# A two-helix minibinder against a bacterial ECF sigma subunit

The target was a bacterial RNA polymerase sigma subunit of the ECF family, or possibly one domain of it. The site was mostly helical and drew on both halves of the sequence, mixing leucine-rich surfaces with many lysines and arginines.

Target sequence: MGHQDQDDSRWALLMTAAQNGDQNSYTRLLREITPLLRRAARRGWPSGSSADIEDIVQETLLTVHAVRHTYDPGRAFHPWLLTLLQRRTVDAVRRRTRTNRREIAMDTLDVTFTAEATNNLYDSADHETLHKAIAMLPPGQQQAIELLKQKEMSLKEASAATGTSIAALKVATHRALKTLRARLTAAK

The starting binder had 67 residues, forming two helices joined by a loop: GINVFEAFAFIEIAKLAIRIAEKSLKEAIENGDDEEEIEFYRSMREELKEALKELKKILNELLEEDQ

Predicted starting complex, target first:
């Protein structure tokens, strides 16, 4: 019986409270697990740079957030968390091995690796926050972003589906990207 | 400042915007669009990546603060 068993029980209670809407419990949970994730990521990749380890930790936290409502309160929290971390660590190691000669292909792999995670993100409770942010765009820009969220839809396909010209979709996409960039820069 | 939930949301928006810019860039290159169109998406991708880097820094700072 070690501190890990007591921590696991506390983290499970914090996550359960978070699933029931307690935002302070969620923030506390994330703060408590962040150093654990950092230590575990280092153990999984001893030779990784500090930037590599930090990236794994942040990607794991993003995954926890995306799938937070799928955690089963009847199951141990620590193994669930470490499964997510282990997957991110393996992905990062494989990307580092390939990335030195395939920078653009990394973006392609992100699409492949996130197919299920992207679907989970769009199915999760966090969809409300993402939709609220998109809703701040003018309607034409909202439409462009929503159509292009579908990873397989080209501008030609979007044009055929909506009757909007390819030229108009290009203009709307340009404007939407400019608006999102401005919003993200102002978020500080 | 933004809270943890807002930071996650902005990070997801930035990642989405980067994916769209990258897809648009690849399509512009494949379609042989002019250099101004290609450079727009290339420049946008880089600016969005920098914004994402700053948002991740903000998230890290929020998770390292004592309450």
């Amino acid at each position: 019986m070690g501190h890990q068993d007591q921590d696991d029980s506390r983290w499970a209670l914090l996550m359960t409270a978070a699933q029931n809407g307690d935002q302070n419990s969620y923030t506390r949970l994330l703060r408590e697990i962040t150093p654990l994730l950092r230590r575990a990521a280092r153990r999984g990749w001893p030779s990784g740079s500090s930037a590599d380890i930090e990236d794994i930790v942040q990607e794991t936290l993003l995954t926890v957030h995306a799938v937070r409502h799928t955690y089963d309160p009847g199951r141990a929290f620590h193994p669930w968390l470490l499964t997510l971390l282990q997957r991110r660590t393996v992905d990062a190691v494989r990307r580092r091995t390939r990335t030195n000669r395939r920078e653009i292909a990394m973006d392609t792999l992100d699409v492949t690796f996130t197919a299920e995670a992207t679907n989970n993100l769009y199915d999760s409770a966090d969809h409300e926050t993402l939709h609220k942010a998109i809703a701040m765009l003018p309607p034409g820009q909202q439409q462009a972003i929503e159509l292009l969220k579908q990873k397989e839809m080209s501008l030609k396909e979007a044009s055929a589906a909506t009757g909007t010209s390819i030229a108009a979709l290009k203009v709307a996409t340009h404007r939407a990207l400019k608006t999102l960039r401005a919003r993200l820069t102002a978020a500080k | 400042g933004i809270n943890v939930f807002e930071a996650f949301a902005f990070i997801e928006i930035a990642k989405l915007a980067i994916r769209i810019a990258e897809k648009s860039l690849k399509e512009a290159i494949e379609n042989g669009d002019d250099e101004e169109e290609i450079e727009f998406y290339r420049s946008m991708r880089e600016e969005l990546k920098e914004a994402l880097k700053e948002l991740k820094k903000i998230l890290n700072e929020l998770l390292e603060e004592d309450q």

Nothing here was measured: every structure and outcome is a computed prediction. Each trial applied several swaps to the reference, meaning the best design so far. Swaps always refer to binder positions.

## Aromatic contacts and the binder's tail

Trial 1 made F8W, E27L, F40H and L55E, and predicted affinity fell sharply. No reliable pose emerged, so only the old contacts could be read. Binder Phe8 had rested on target Leu30, Leu61, Leu62 and His65, Phe40 on target His174 and Lys178, and Glu27 on target Ser154. Binder Leu55 had grazed target Leu184 and Ala187. Extra bulk at 8 or a charge near leucine at 55 may have hurt, but the causes could not be separated.

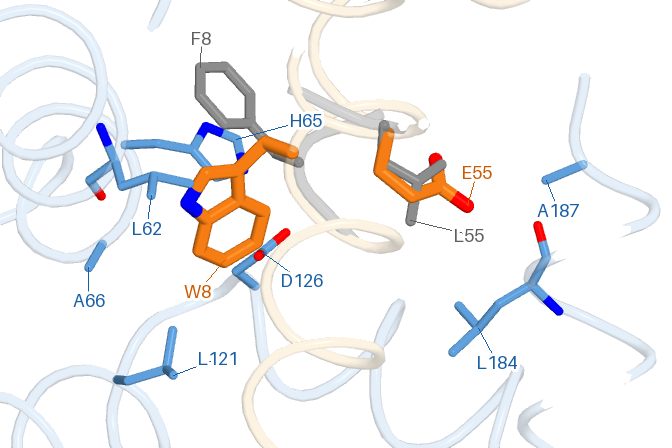
F8W and L55E are laid onto the earlier pose near target Leu62, His65, Leu184 and Ala187, with old side chains gray, new ones orange and target residues blue. Each close-up shows one of several predicted models, with close polar atoms joined by dashes; the text follows the consensus of the predictions, so the two can differ.

With F8E and D33W, trial 2 ranked far lower and yielded no dependable pose. One swap put a carboxylate where binder Phe8 had covered target leucines, and the other removed the acid that paired with target Lys170. Charge is costly to bury among hydrocarbon side chains, making F8E a plausible but unproven culprit.

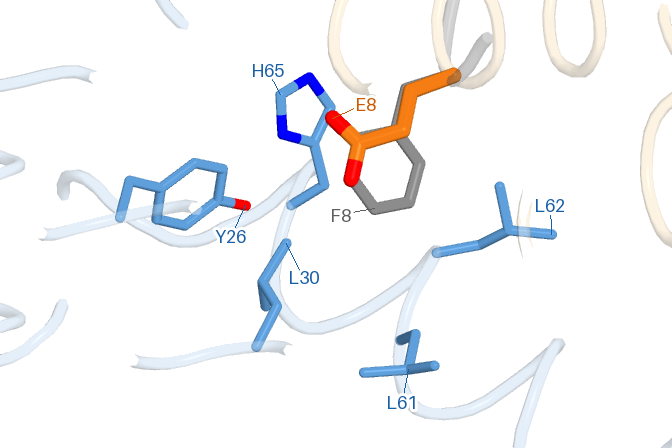
F8E is laid onto the earlier pose beside target Tyr26, Leu30, Leu61, Leu62 and His65.

Trial 3 combined A14Y, E37V, L62V and Q67E and underperformed badly in silico. The complex could not be modelled with confidence. Binder Ala14 had sat against target Leu184, perhaps leaving no room for tyrosine, and valine could not reproduce binder Glu37's hydrogen bond to target His174. The two tail positions had both contacted target Arg31.

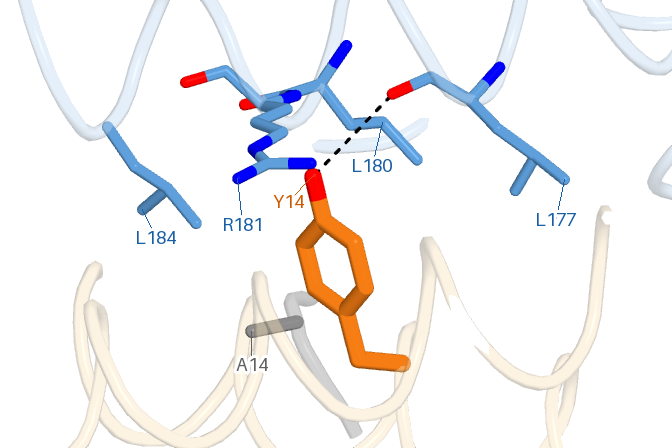
A14Y is shown with target Leu177, Leu180, Arg181 and Leu184.

L16M, F40Y, L62N and L63F, in trial 4, brought a steep fall in predicted affinity. The pose was again uncertain. Binder Leu16 had touched target Lys149, and Phe40 had lain along target His174 and Lys178. Binder Leu62 had made a backbone hydrogen bond with target Arg31, while Leu63 lay against target Leu30 and Arg31. A rigid ring at 63 may have fitted poorly, though nothing isolated that effect.

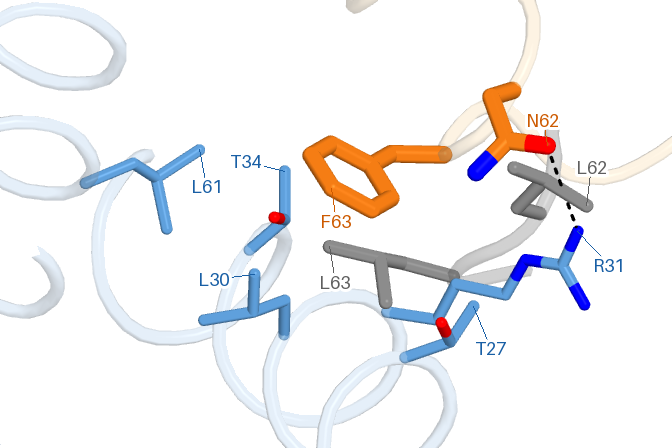
L63F and L62N appear beside target Thr27, Leu30, Arg31, Thr34 and Leu61.

Trial 5 carried F10W, I11V, E27V and N60D and ranked lower. Binder Trp10 kept phenylalanine's contacts with target Arg183, Leu184 and Ala187, and Val11 still met target Leu62. Binder Asp60 gained a hydrogen bond to target Gln58, but Val27 no longer held target Ser154. The salt bridges from binder Glu64 and Glu65 to target Arg38 and Arg31 also disappeared, which may have outweighed the new bond.

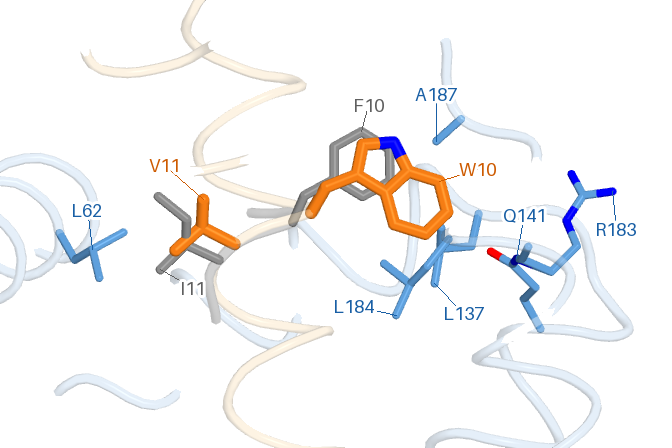
F10W and I11V are drawn with target Leu62, Arg183, Leu184 and Ala187.

After F5Y and L63K in trial 6, predicted affinity dropped a long way. No trustworthy pose was found. Binder Phe5 had nestled against target Gln23, Tyr26 and His65, where an added hydroxyl might have lacked space or a partner. Lysine at 63 would have set a positive charge beside target Leu30 and Arg31, an unpromising match for either. The starting design remained the reference.

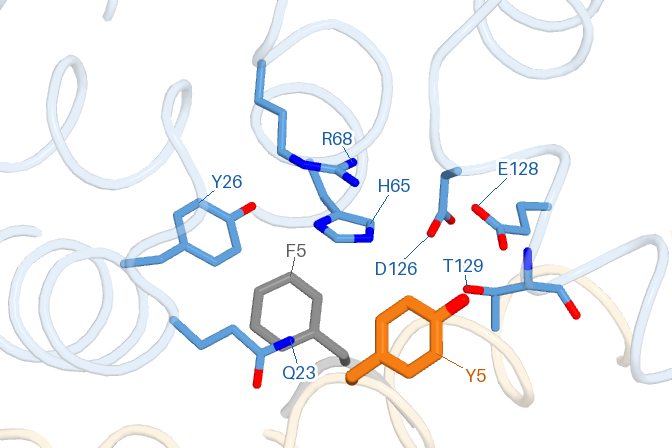
F5Y is laid onto the earlier pose among target Gln23, Tyr26, His65 and Arg68.

## The middle of the first helix

Trial 7 introduced L16F and S24L, and predicted affinity rose sharply. Binder Leu16 had contacted just target Lys149, whereas phenylalanine also reached target Leu130, Ile134 and Ile145. Binder Ser24 had only brushed target Thr173, but leucine settled against it and against target Leu148 and Leu155. Binder Lys23 also gained a hydrogen bond to the backbone of target Met153.

Both larger side chains appeared to cover hydrophobic surface that had been underused, although their shares of the gain were unknown. This design became the reference.

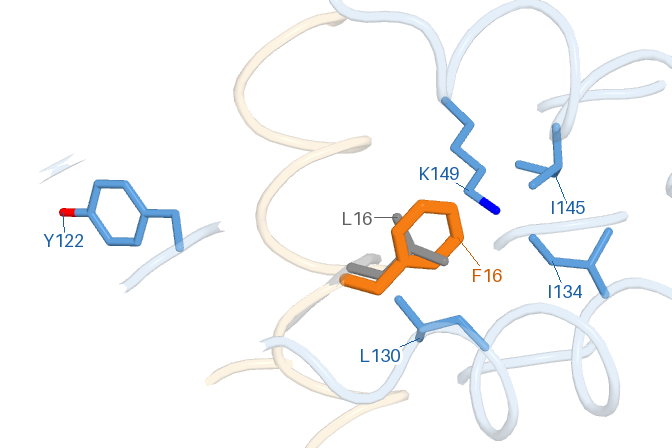
L16F is shown amid target Tyr122, Leu130, Ile134, Ile145 and Lys149.

The pair I20V and L62A in trial 8 underperformed in silico. Binder Ile20 had spanned target Leu148 and Leu177, and valine, one carbon smaller, kept only Leu177. Binder Ala62 preserved the backbone hydrogen bond with target Arg31. Thinner packing at 20 was the visible loss, though the smaller side chain at 62 could also have contributed.

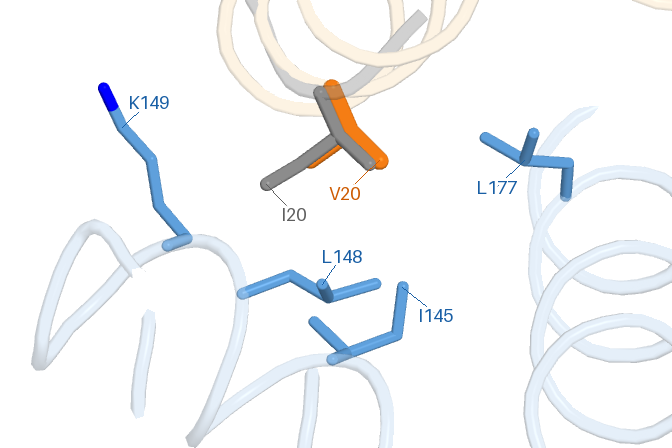
I20V is drawn with target Ile145, Leu148, Lys149 and Leu177.

## The target's last helix and nearby surfaces

Trial 9 made F10Y, L55Y, N60R and Q67N and outperformed the reference in silico. Binder Tyr10 kept the contacts with target Leu184 and Ala187. Where binder Leu55 had been marginal, tyrosine lay against target Leu184 and Lys188 and hydrogen-bonded to the Leu184 backbone. Binder Arg60 and Asn67 made only glancing contact. Elsewhere, binder Ala9 met target Thr129, and Lys15 met target Leu62 and Tyr122. The gain could not be assigned to one swap, and all four were carried forward in the new reference.

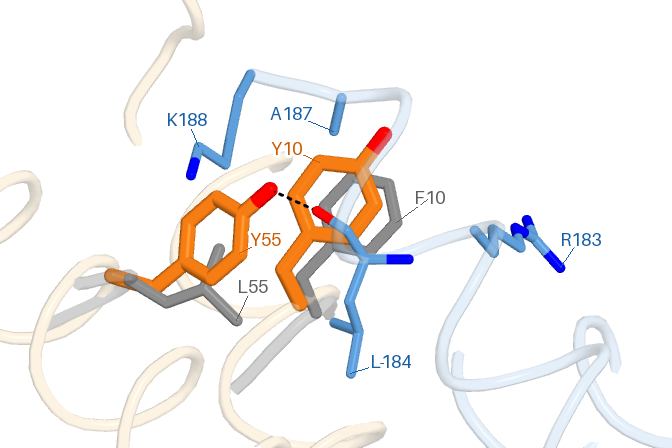
F10Y and L55Y appear with target Arg183, Leu184, Ala187 and Lys188.

L24M and Y55A left predicted affinity essentially unchanged in trial 10, and the reference stayed. Binder Met24 held target Leu148 and Leu155 but not Thr173, while binder Ile20 picked up target Ile145. Alanine at 55 gave up all of tyrosine's steady contacts. Unless the swaps offset each other, methionine was an adequate stand-in at 24, and Tyr55 mattered less than its contacts had suggested.

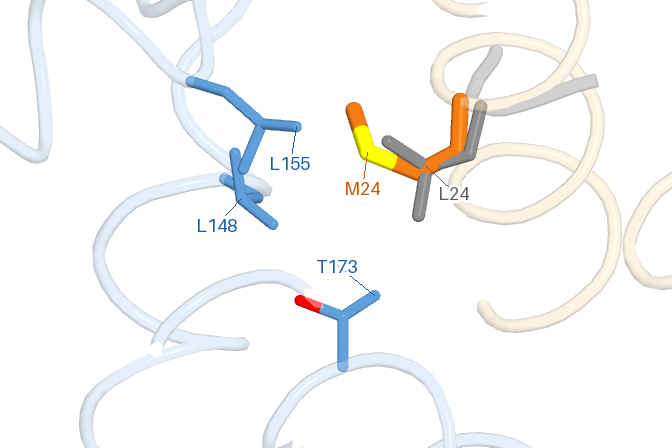
L24M is shown against target Leu148, Leu155 and Thr173.

Trial 11, with A14V and E54Q, ranked far lower. Binder Val14 still touched target Leu184, but neutral Gln54 lost glutamate's salt bridge to target Lys188. The contacts that binder Ala9 and Lys15 had gained in trial 9 vanished too. Valine is bulkier than alanine and less suited to a helix, so it may have unseated the first helix, though the missing charge pair was also a candidate.

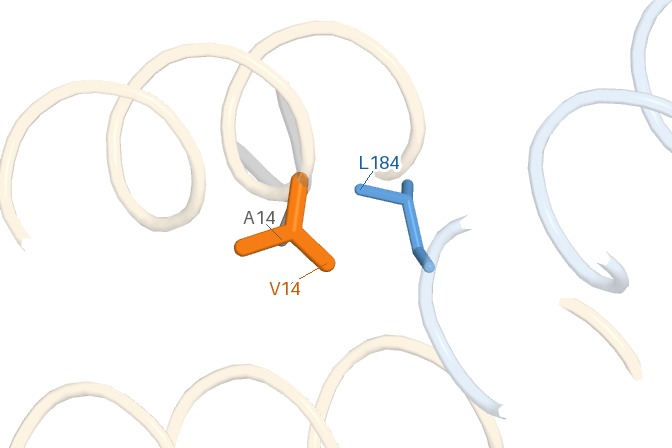
A14V is drawn next to target Leu184.

Predicted affinity fell steeply with E12Y, I13F, E37D and E64I in trial 12. Binder Tyr12 replaced fleeting contacts with packing on target Leu62 and Asp126 and hydrogen bonds to the target backbone. Binder Phe13, however, kept only target Ala133, losing isoleucine's hold on target Leu180 and Leu184. Binder Asp37 traded the hydrogen bond with target His174 for a salt bridge to target Lys170, and Ile64 could not pair with target Arg38. Binder Lys23 also lost bonds to the target backbone. The new contacts evidently did not make up for these losses.

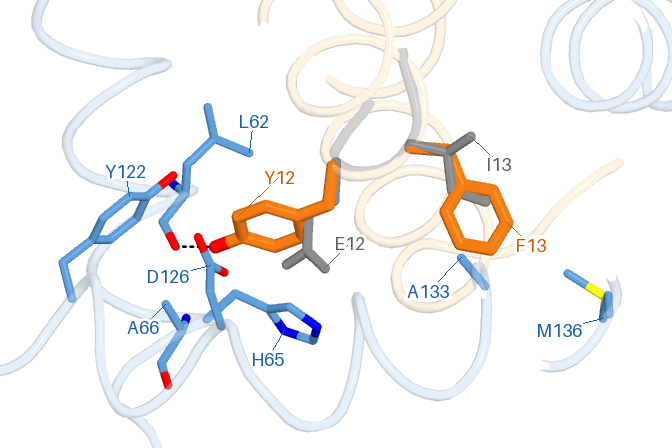
E12Y and I13F are shown near target Leu62, His65, Ala66, Asp126 and Ala133.

Trial 13 joined I13F with L24Q, A51L and D66L and underperformed in silico. The pose shifted, carrying binder Phe13 toward target Leu130, Ile145 and Leu148, and binder Leu51 from target Leu184 to Leu180 and Arg181. Binder Gln24 exchanged leucine's hydrophobic packing for hydrogen bonds to the backbone of target Lys151 and Glu152. Binder Leu66 stayed peripheral, and Tyr10 lost target Leu184 and Ala187. Added bulk at 13 or 51 may have forced the rearrangement.

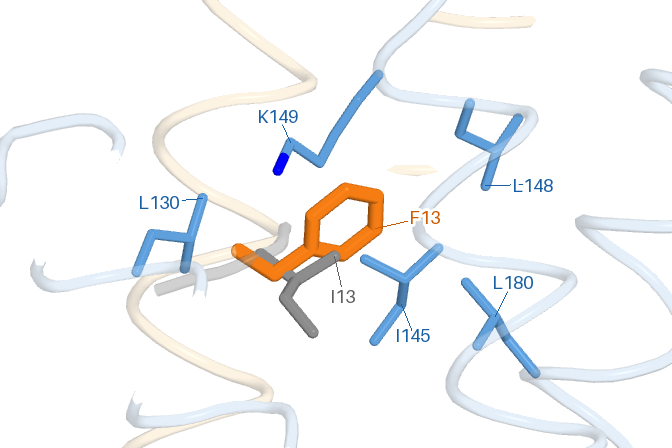
I13F is shown with the old binder laid onto the new pose, beside target Leu130, Ile145, Leu148, Lys149 and Leu180.

## Around the binder's loop and second helix

D33S and L63M lowered predicted affinity in trial 14. Binder Met63 extended leucine's contacts to target Thr34 and Leu61, but Ser33 lost the salt bridge to target Lys170. Binder Glu37 took over that lysine and gave up its hydrogen bond to target His174. Having an acid at 33 may therefore have left Glu37 free to engage the histidine.

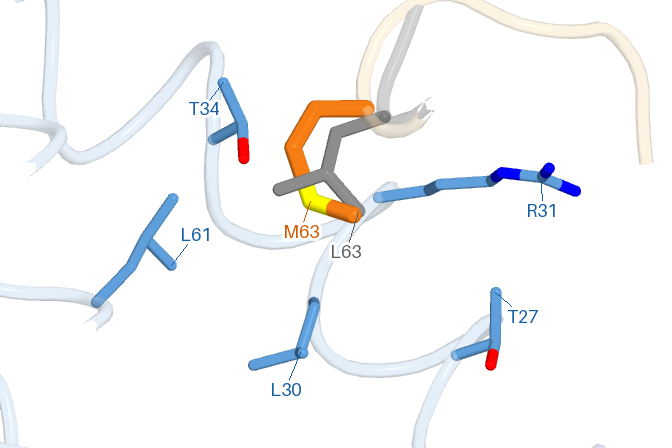
L63M appears among target Thr27, Leu30, Arg31, Thr34 and Leu61.

Trial 15 made L24Y and K56H, and the design ranked lower. Binder Tyr24 hydrogen-bonded to the backbone of target Lys151 and Met153 and kept target Leu155 and Thr173, but left target Leu148. Binder His56 bonded to target Gln58 without replacing lysine's salt bridge to target Glu59. Binder Lys15 and Phe16 also shed contacts. As in trial 13, extra hydrogen bonds at 24 did not rescue a design that had lost packing there.

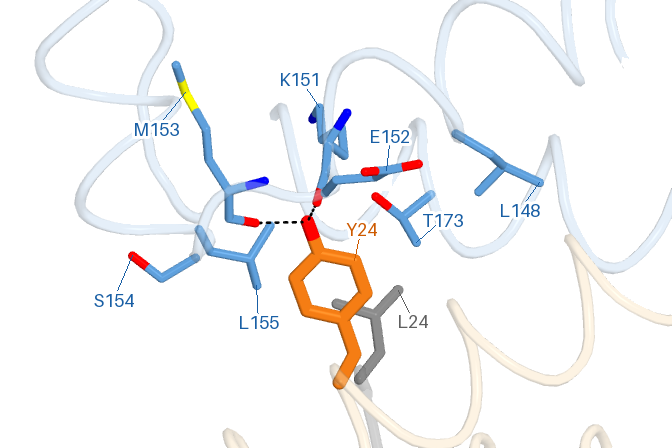
L24Y is drawn with target Leu148, Lys151, Met153, Leu155 and Thr173.

With E27D and D66P, trial 16 underperformed the reference in silico. Binder Glu27 had touched target Ser154 and hydrogen-bonded to the backbone of target Leu155, whereas the shorter aspartate paired with target Lys170. Binder Leu24 lost target Leu148, Glu37 lost its bond to target His174, and Pro66 hardly met the target. The new salt bridge may have come at the expense of the surrounding fit.

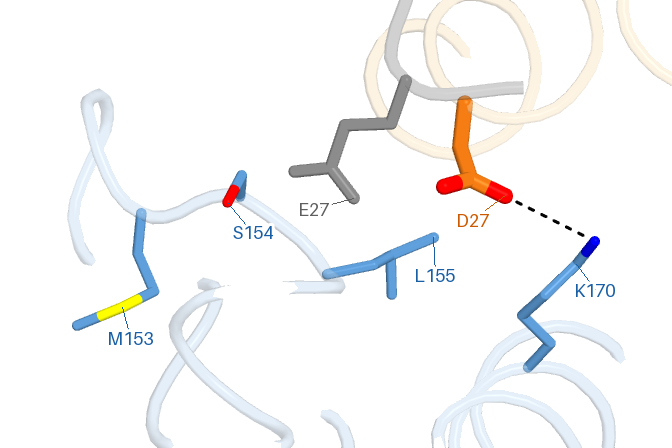
E27D is shown beside target Met153, Ser154, Leu155 and Lys170.

In trial 17, Y10K, A14V, E27A and L48F produced a fall in predicted affinity. Binder Lys10 bonded to the backbone of target Arg183 but lacked the ring's packing on target Leu184 and Ala187. Binder Ala27 made no lasting contact, while Phe48 spread from target Arg181 to Leu180 and Leu184. Binder Val14 still met target Leu184, and as in trial 11, binder Ala9 and Lys15 lost contacts, consistent with crowding at 14.

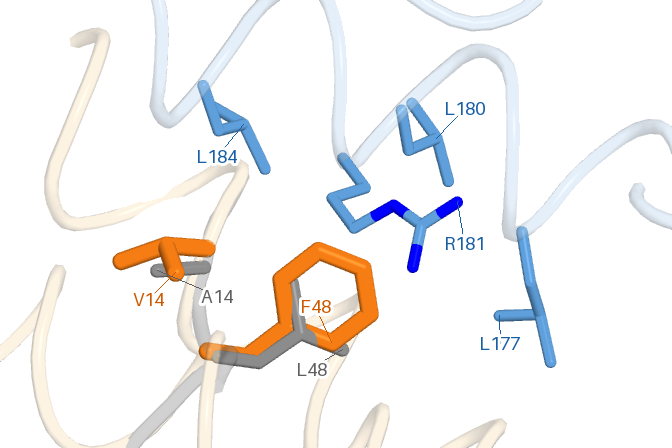
L48F and A14V appear with target Leu177, Leu180, Arg181 and Leu184.

## The resulting interface

The best design overall came from trial 9 and carried F10Y, L16F, S24L, L55Y, N60R and Q67N. It ranked far higher than the start, and its interface was modelled with confidence.

Final sequence: GINVFEAFAYIEIAKFAIRIAEKLLKEAIENGDDEEEIEFYRSMREELKEALKEYKKILRELLEEDN

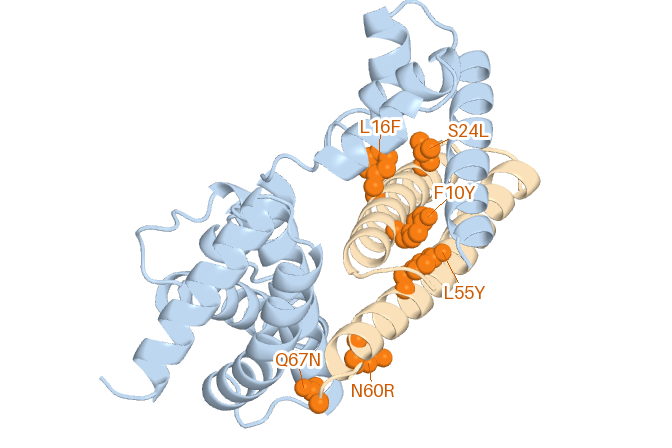
The whole final complex is shown with the target pale blue, the binder pale orange and side chains that differ from the start as orange spheres.

Because no swap was tested alone, each positional preference remained an inference. The predictions most clearly favored hydrophobic coverage along the binder's first helix: phenylalanine at 16 against target Leu130, Ile134 and Ile145, and leucine or perhaps methionine at 24 against target Leu148 and Leu155. They also supported keeping binder Phe5, Phe8 and Leu63 on the surface around target Tyr26, Leu30 and His65. Along the target's last helix, they favored an aromatic ring at binder position 10, isoleucine at 13 and 20, and alanine at 14. Binder Phe40, Tyr41 and Met44 covered the same helix, while Tyr55 appeared dispensable.

Around this core, the predictions favored complementary charges: binder Asp33, Glu54, Glu64 and Glu65 facing target Lys170, Lys188, Arg38 and Arg31, and binder Lys15 and Lys56 facing target Glu59. Glutamate at binder positions 27 and 37 reached the target Leu155 backbone and His174, bonds that aspartate did not keep. The predictions argued against added bulk at 13 or 14, charge at 8 or 63, and giving up hydrophobic packing or established salt bridges in exchange for new hydrogen bonds.